# Minibinder variants against a Schlafen AlbA-2 domain

The target is a Schlafen AlbA-2 domain-containing protein from Bacteroidota.

Target sequence: MSESQNIEYKESWHDEYLKWICGFANAQGGCIYIGINDKQQVIGLPDSKRLLEDIPNKIVNYLGIVADVNLLQSKEGKEYIEIVVEPSNMPIAYHGAYHYRSGSTKQELKGVALQQFILKKWDVLGMNY

Starting binder: DREANRQIKEGLRASSKKLSPKNYSQFLEIFFRGVRKKGLRDPREILALLEETYRDFTAKLAQ

Folding the sequences together gives this model.
Amino acid sequence: MSESQNIEYKESWHDEYLKWICGFANAQGGCIYIGINDKQQVIGLPDSKRLLEDIPNKIVNYLGIVADVNLLQSKEGKEYIEIVVEPSNMPIAYHGAYHYRSGSTKQELKGVALQQFILKKWDVLGMNY
Amino acid sequence: DREANRQIKEGLRASSKKLSPKNYSQFLEIFFRGVRKKGLRDPREILALLEETYRDFTAKLAQ
Repeated sequence: MSESQNIEYKESWHDEYLKWICGFANAQGGCIYIGINDKQQVIGLPDSKRLLEDIPNKIVNYLGIVADVNLLQSKEGKEYIEIVVEPSNMPIAYHGAYHYRSGSTKQELKGVALQQFILKKWDVLGMNY
Repeated sequence: DREANRQIKEGLRASSKKLSPKNYSQFLEIFFRGVRKKGLRDPREILALLEETYRDFTAKLAQ
């Protein structure tokens, strides 16, 4: 599903990216690379060991989900981090907001859109009982 | 079980009409976090949590 594959490249980690992870989890999943520029060149990370501990903890603590966080190396030996986010069976919030990755955009669901999203997620879950 | 699922859907729909958009989002976060944390899979247990969460949440709003 090429149109559902969402890949983001970021040079450094910022906690704001938890909103993007939330959006991937609510939609069709995605992948975020930390230590790679917008031309897809690995530039490396100065604090990869700390981030390898911090990022998974923040994802669990703030989103309540588990994502695959991998430390990888380029051919030149530069380190970067891969975060693989699977779609969630349940709606995921970040600080009381529901983010949804739609195509190339991330949006916060409110009002009727949020209600429709919640009921649609529940319909999928309810089919298993 | 199908009746419990129907009541859950009606409860989710009804709460969206009774609560402000901000309060609805906060209520949902508490409810779904509770479902995940307790590992609930039985619709009857999930319905009970939904009802408990709604009562507790609305009681806090009245304070």

All structures and effects below are predicted by a model, not measured, and real binding may differ.

## Helix 2 and the following loop

The first mutant puts lysine in place of the binder's Glu29, phenylalanine in place of Leu40 and leucine in place of Asp42. Predicted binding is weaker than for the starting binder, which remains the reference. Glu29, on helix 2, lies against target Ala93 and hydrogen-bonds to the Gly96 backbone, while the two loop residues only graze target Tyr129. The charge reversal may contribute, but the mutant cannot be placed reliably.

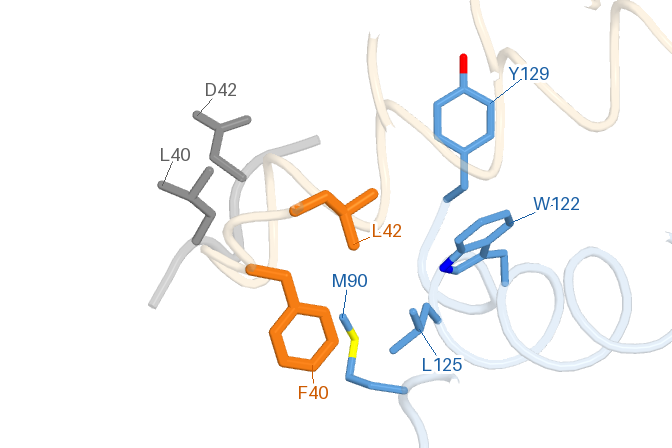
Phenylalanine in place of Leu40 and leucine in place of Asp42 (old side chains gray, new orange), with target Met90, Trp122 and Tyr129 (blue). Here and below, any dashes link polar atoms that lie close in one sampled model; the text goes by what most predictions agree on, which may be fewer bonds.

Lysine in place of Leu28, valine in place of Glu29 and tyrosine in place of Ile46 are together expected to reduce affinity. In the reference, Leu28 rests on target Tyr98, Leu114 and Ile118, and Ile46 on target Trp122. Lysine probably suits that nonpolar patch poorly, although the new pose is uncertain and no swap is isolated.

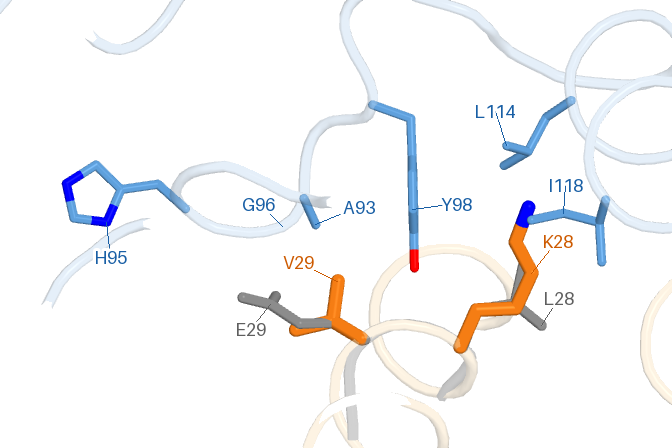
Lysine in place of Leu28 and valine in place of Glu29, overlaid on the reference pose near target Ala93, Tyr98 and Leu114.

With aspartate in place of Glu29, predicted binding is much stronger, and this mutant becomes the reference. Asp29 keeps the contact with target Ala93, the bond to the Gly96 backbone and its own backbone bond to target Tyr98, and now also packs against Gly96. Binder Arg13, Ser25 and Arg33 gain hydrogen bonds to target Gln115, Gly96 and Ala93, respectively. The same charge on a shorter side chain may let the helix settle closer.

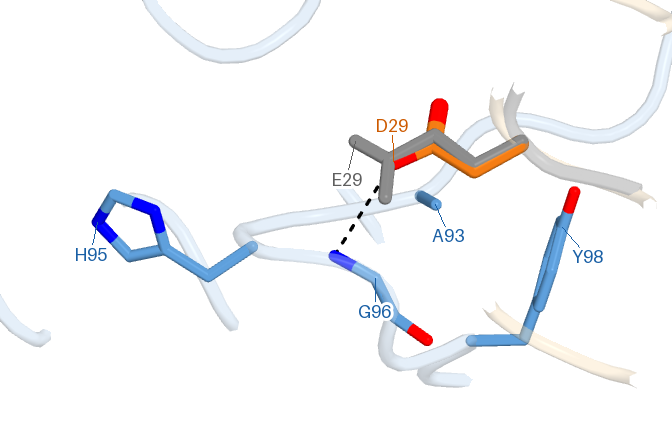
Aspartate in place of Glu29, beside target Ala93, Gly96 and Tyr98.

Valine in place of Phe32 is expected to reduce affinity sharply. The ring reaches from helix 2 to target Pro91, Ile118 and Trp122, and without it the model finds no dependable arrangement. Valine is presumably too small for this space.

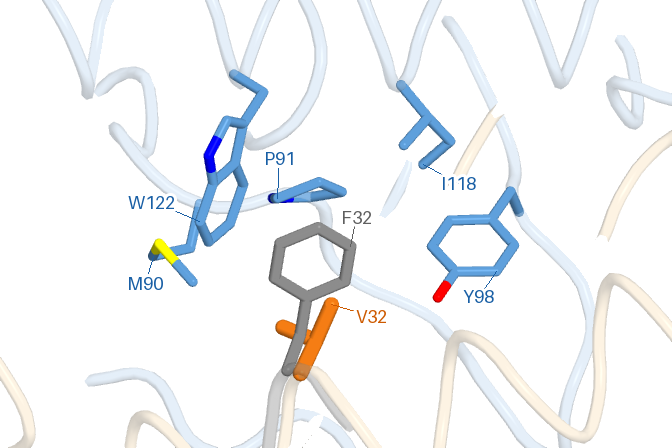
Valine in place of Phe32, among target Pro91, Ile118 and Trp122.

## The start of helix 2, and helix 3

Alanine in place of Pro21 leaves predicted binding essentially unchanged and is not kept. Neither residue holds a steady target contact from this spot at the start of helix 2.

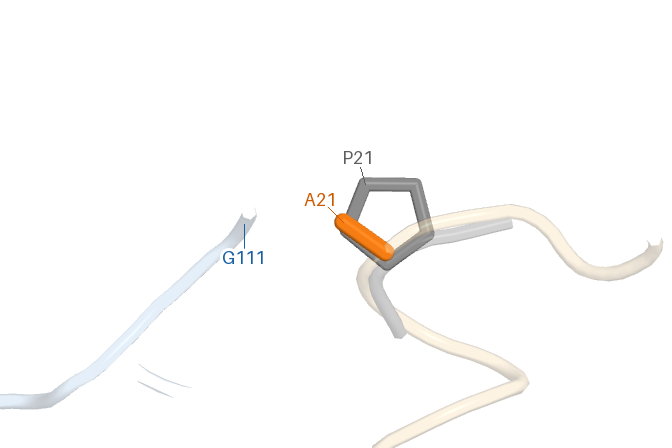
Alanine in place of Pro21, near target Gly111.

Combining alanine in place of Pro21 with aspartate in place of Lys22 and lysine in place of Ile46 is expected to enhance affinity, and all three are carried forward. Asp22 forms a salt bridge with target Lys110, where Lys22 had no steady partner. Ala21 brushes target Gly111, and Lys46, on helix 3, still meets target Trp122. Binder Lys9 and Phe31 gain packing against target Leu119 and Trp122, respectively, while the Arg13 and Ser25 hydrogen bonds disappear. The new charge pair is a plausible cause, though it is not tested alone.

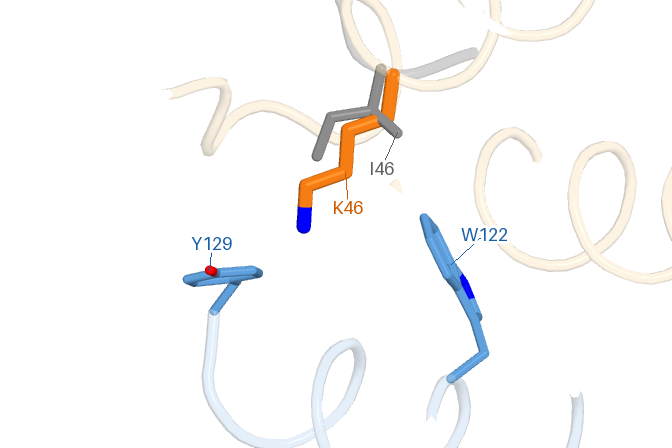
Lysine in place of Ile46, near target Trp122 and Tyr129.

## The body of helix 2

Predicted binding is much weaker with isoleucine in place of Ser25, tryptophan in place of Phe31 and leucine in place of Arg36. The original residues touch target Tyr98, Trp122 and Met90, respectively. Extra bulk at 25 and 31 could crowd the interface, but the modelled complex is too uncertain to tell.

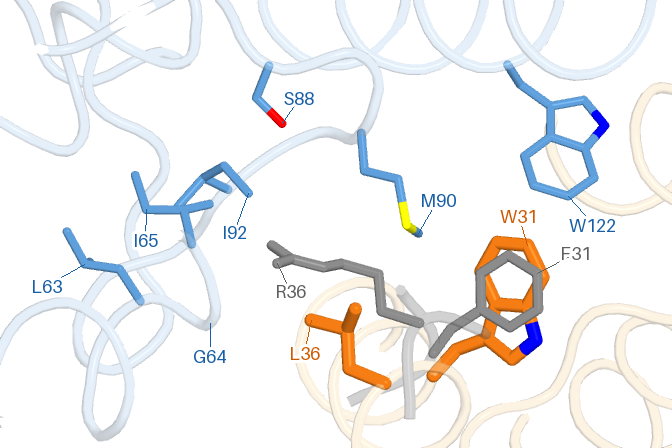
Leucine in place of Arg36 and tryptophan in place of Phe31, near target Met90, Ile92 and Trp122.

Phenylalanine in place of Arg33 is expected to reduce affinity. Arginine hydrogen-bonds to the target backbone at Tyr62 and Ala93, whereas the ring finds no lasting contact, and binder Ser25 also parts from target Tyr98. This site appears to need a hydrogen-bond donor, which a phenyl group lacks.

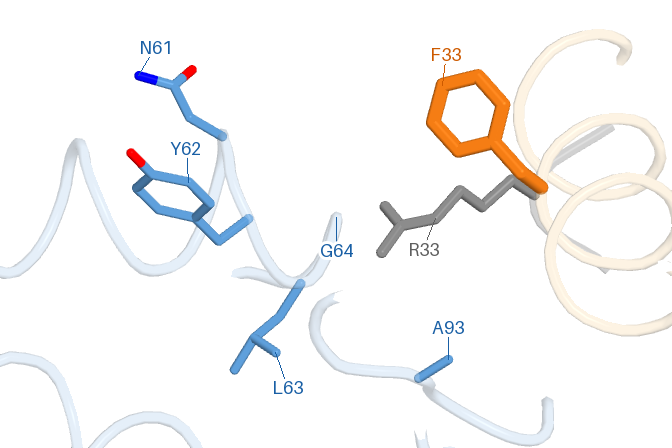
Phenylalanine in place of Arg33, near target Tyr62 and Ala93.

A mutant with methionine in place of Phe31, asparagine in place of Arg36 and tryptophan in place of Arg41 shows far weaker predicted binding. In the reference, Phe31 leans on target Trp122 and Arg36 on target Met90, while loop residue Arg41 skims target Tyr129. With no trustworthy placement for the mutant, the cause is unresolved.

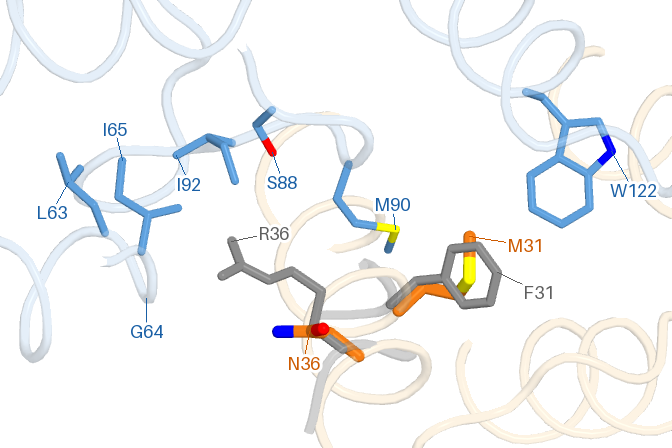
Asparagine in place of Arg36 and methionine in place of Phe31, near target Met90, Ile92 and Trp122.

Asparagine in place of Asp29 weakens predicted binding. The amide retains the contacts with target Ala93 and Tyr98 but loses those with Gly96, and binder Arg33 loses its bonds to the target backbone. Since the two side chains are similar in size, the carboxylate seems to matter as well as the short reach.

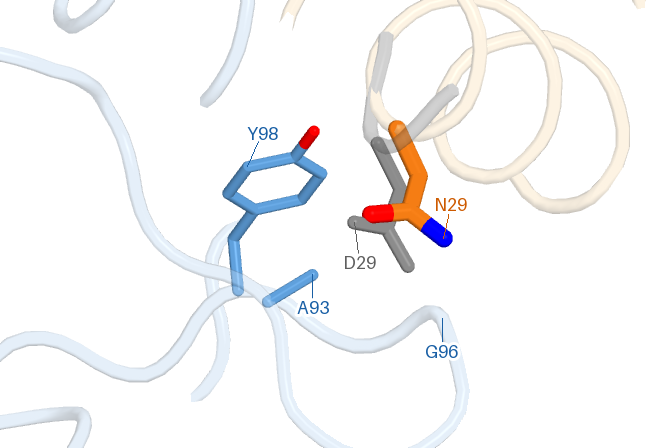
Asparagine in place of Asp29, beside target Ala93, Gly96 and Tyr98.

Valine in place of Phe32, now on the current reference, is again expected to reduce affinity greatly. Valine still touches target Met90 and Pro91 but misses Ile118 and Trp122, and binder Asp29 loses its bond to target Gly96. The larger ring appears to bridge the target's loop and helix.

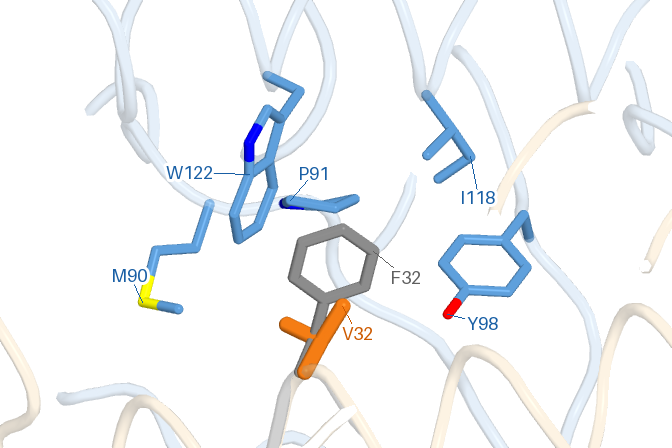
Valine in place of Phe32, with target Met90, Pro91, Ile118 and Trp122.

## Helix 1 and its neighbors

Glutamate in place of Lys9, with lysine in place of both Leu28 and Arg36, makes predicted binding much weaker. Lys9, on helix 1, forms a salt bridge with target Asp123, which glutamate would likely repel. Leu28 covers target Leu114 and Ile118, where burying a charge could be costly, and Arg36 touches target Met90. The model cannot position this mutant with confidence, so these explanations are tentative.

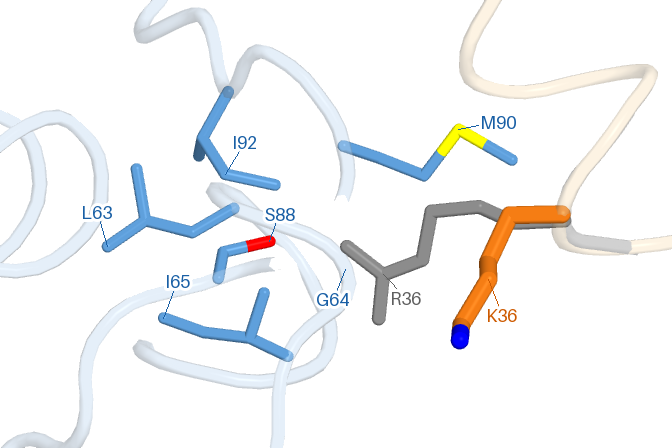
Lysine in place of Arg36, overlaid on the reference pose near target Met90 and Ile92.

Arginine in place of Lys9, phenylalanine in place of Leu12 and isoleucine in place of Lys46 are expected to enhance affinity, giving a new reference. Arg9 preserves the salt bridge to target Asp123 and the contact with Leu119. Phe12 covers target Ile118 and Leu119, as leucine did, and extends to Trp122, which binder positions 9 and 31 no longer touch. The restored Ile46 meets target Met127 as well as Trp122. Broader nonpolar packing may explain the gain, though the swaps are not separated.

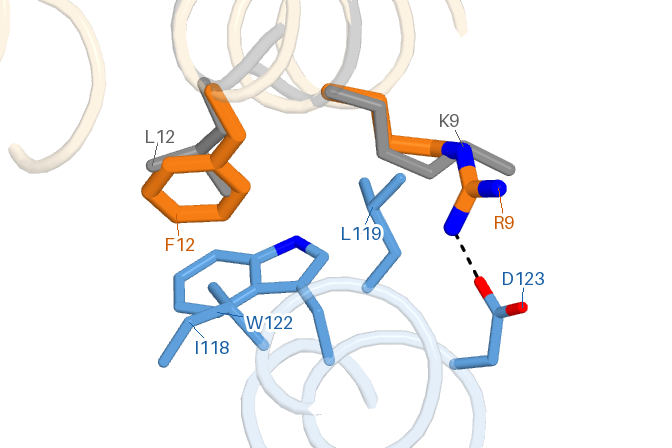
Phenylalanine in place of Leu12 and arginine in place of Lys9, facing target Ile118, Leu119, Trp122 and Asp123.

With glutamate in place of Phe12, lysine in place of Arg13 and isoleucine in place of Ala21, predicted binding is far weaker. No reliable pose emerges. Arg13 and Ala21 had touched target Leu119 and Lys110, respectively, but the likeliest problem is a carboxylate where Phe12 covered the hydrophobic face of the target helix.

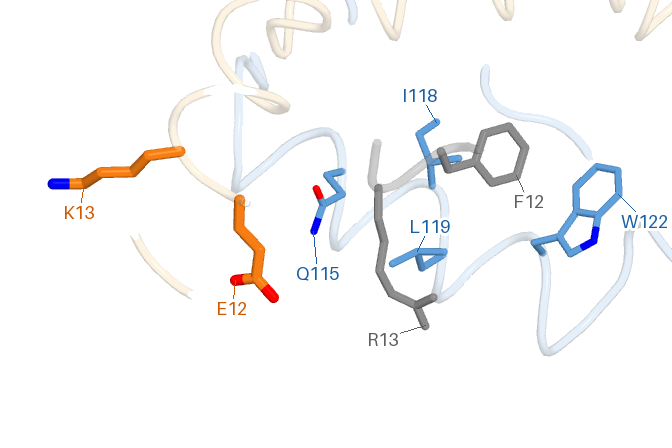
Glutamate in place of Phe12 and lysine in place of Arg13, overlaid on the reference pose near target Ile118, Leu119 and Trp122.

Valine in place of Arg36 has little effect on expected affinity, and the reference stands. Both side chains lie against target Met90, suggesting that this helix 2 contact does not depend on charge.

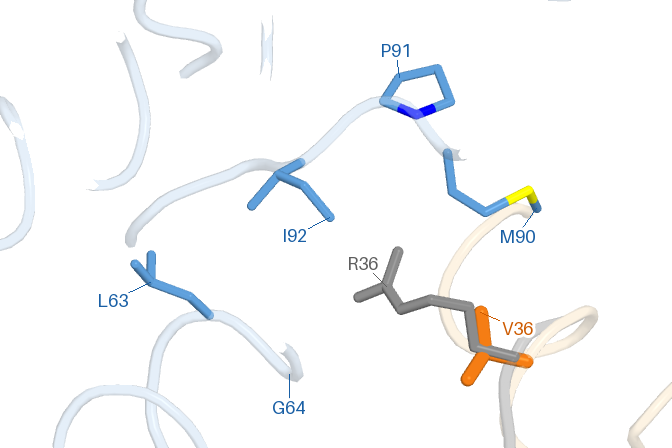
Valine in place of Arg36, near target Met90, Pro91 and Ile92.

Tyrosine in place of Ile8 is expected to reduce affinity substantially. Either residue contacts target Trp122, but binder Ser16 and Tyr24 lose their packing against target Gln115. The larger ring may shift helix 1 and loosen contacts farther along.

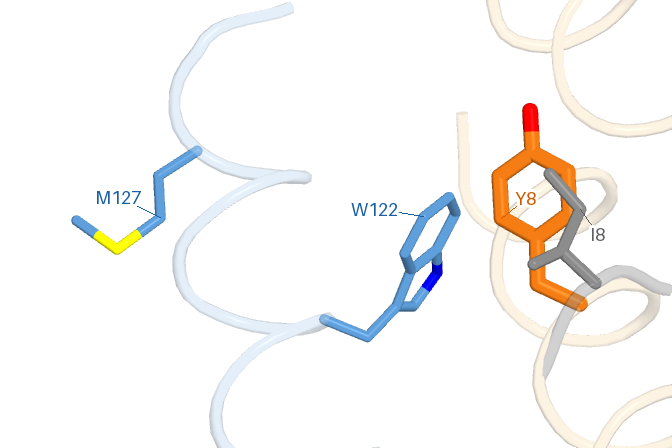
Tyrosine in place of Ile8, near target Trp122 and Met127.

Phenylalanine in place of Asn5, glutamine in place of Ser16 and leucine in place of Pro43 leave predicted binding about level, and none is retained. Phe5 trades a hydrogen bond to target Trp122 for packing against it and Gly126. Gln16 gives up a bond to target Gln115 while touching Gly111, Val112 and Gln115. Leu43 reaches target Trp122 and Tyr129, where proline only grazed Met127. Target Trp122 also gains binder Arg9 but loses Phe32, so gains and losses may cancel.

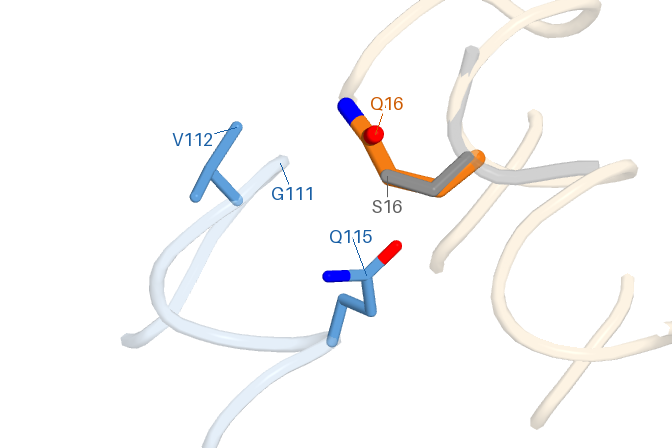
Glutamine in place of Ser16, near target Gly111, Val112 and Gln115.

## The whole interface

The best design overall carries Arg9, Phe12, Ala21, Asp22 and Asp29. Its interface is modelled confidently, and its predicted binding is much stronger than that of the starting binder.

Final binder: DREANRQIREGFRASSKKLSADNYSQFLDIFFRGVRKKGLRDPREILALLEETYRDFTAKLAQ

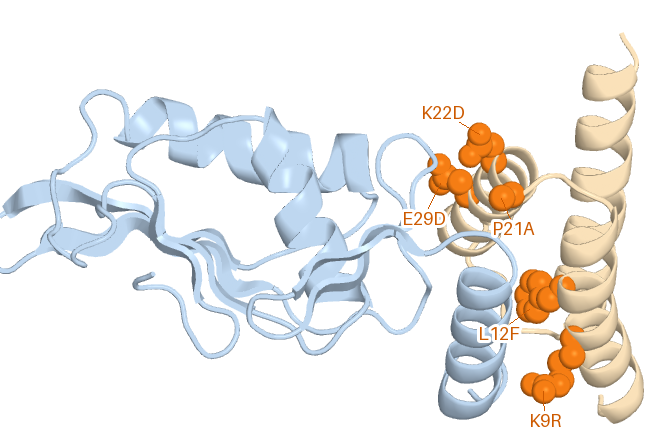
The final complex, with the target pale blue, the binder pale orange and side chains that differ from the start as orange spheres.

The predictions favor nonpolar cover for target Leu114, Ile118, Leu119 and Trp122, supplied by binder Ile8, Phe12, Leu28, Phe32 and Ile46. Against the target loops, they favor a short acidic side chain at binder position 29 and a hydrogen-bond donor, arginine, at 33. A positive residue at 9 and a negative one at 22 complement target Asp123 and Lys110, although that evidence comes from combined swaps. Binder position 21 tolerates proline or alanine, and 36 arginine or valine.

The predictions disfavor shrinking Phe32 to valine, lengthening or neutralizing Asp29, and placing tyrosine at 8 or phenylalanine at 33. Less directly, they also argue against charges at the hydrophobic binder positions 12 and 28.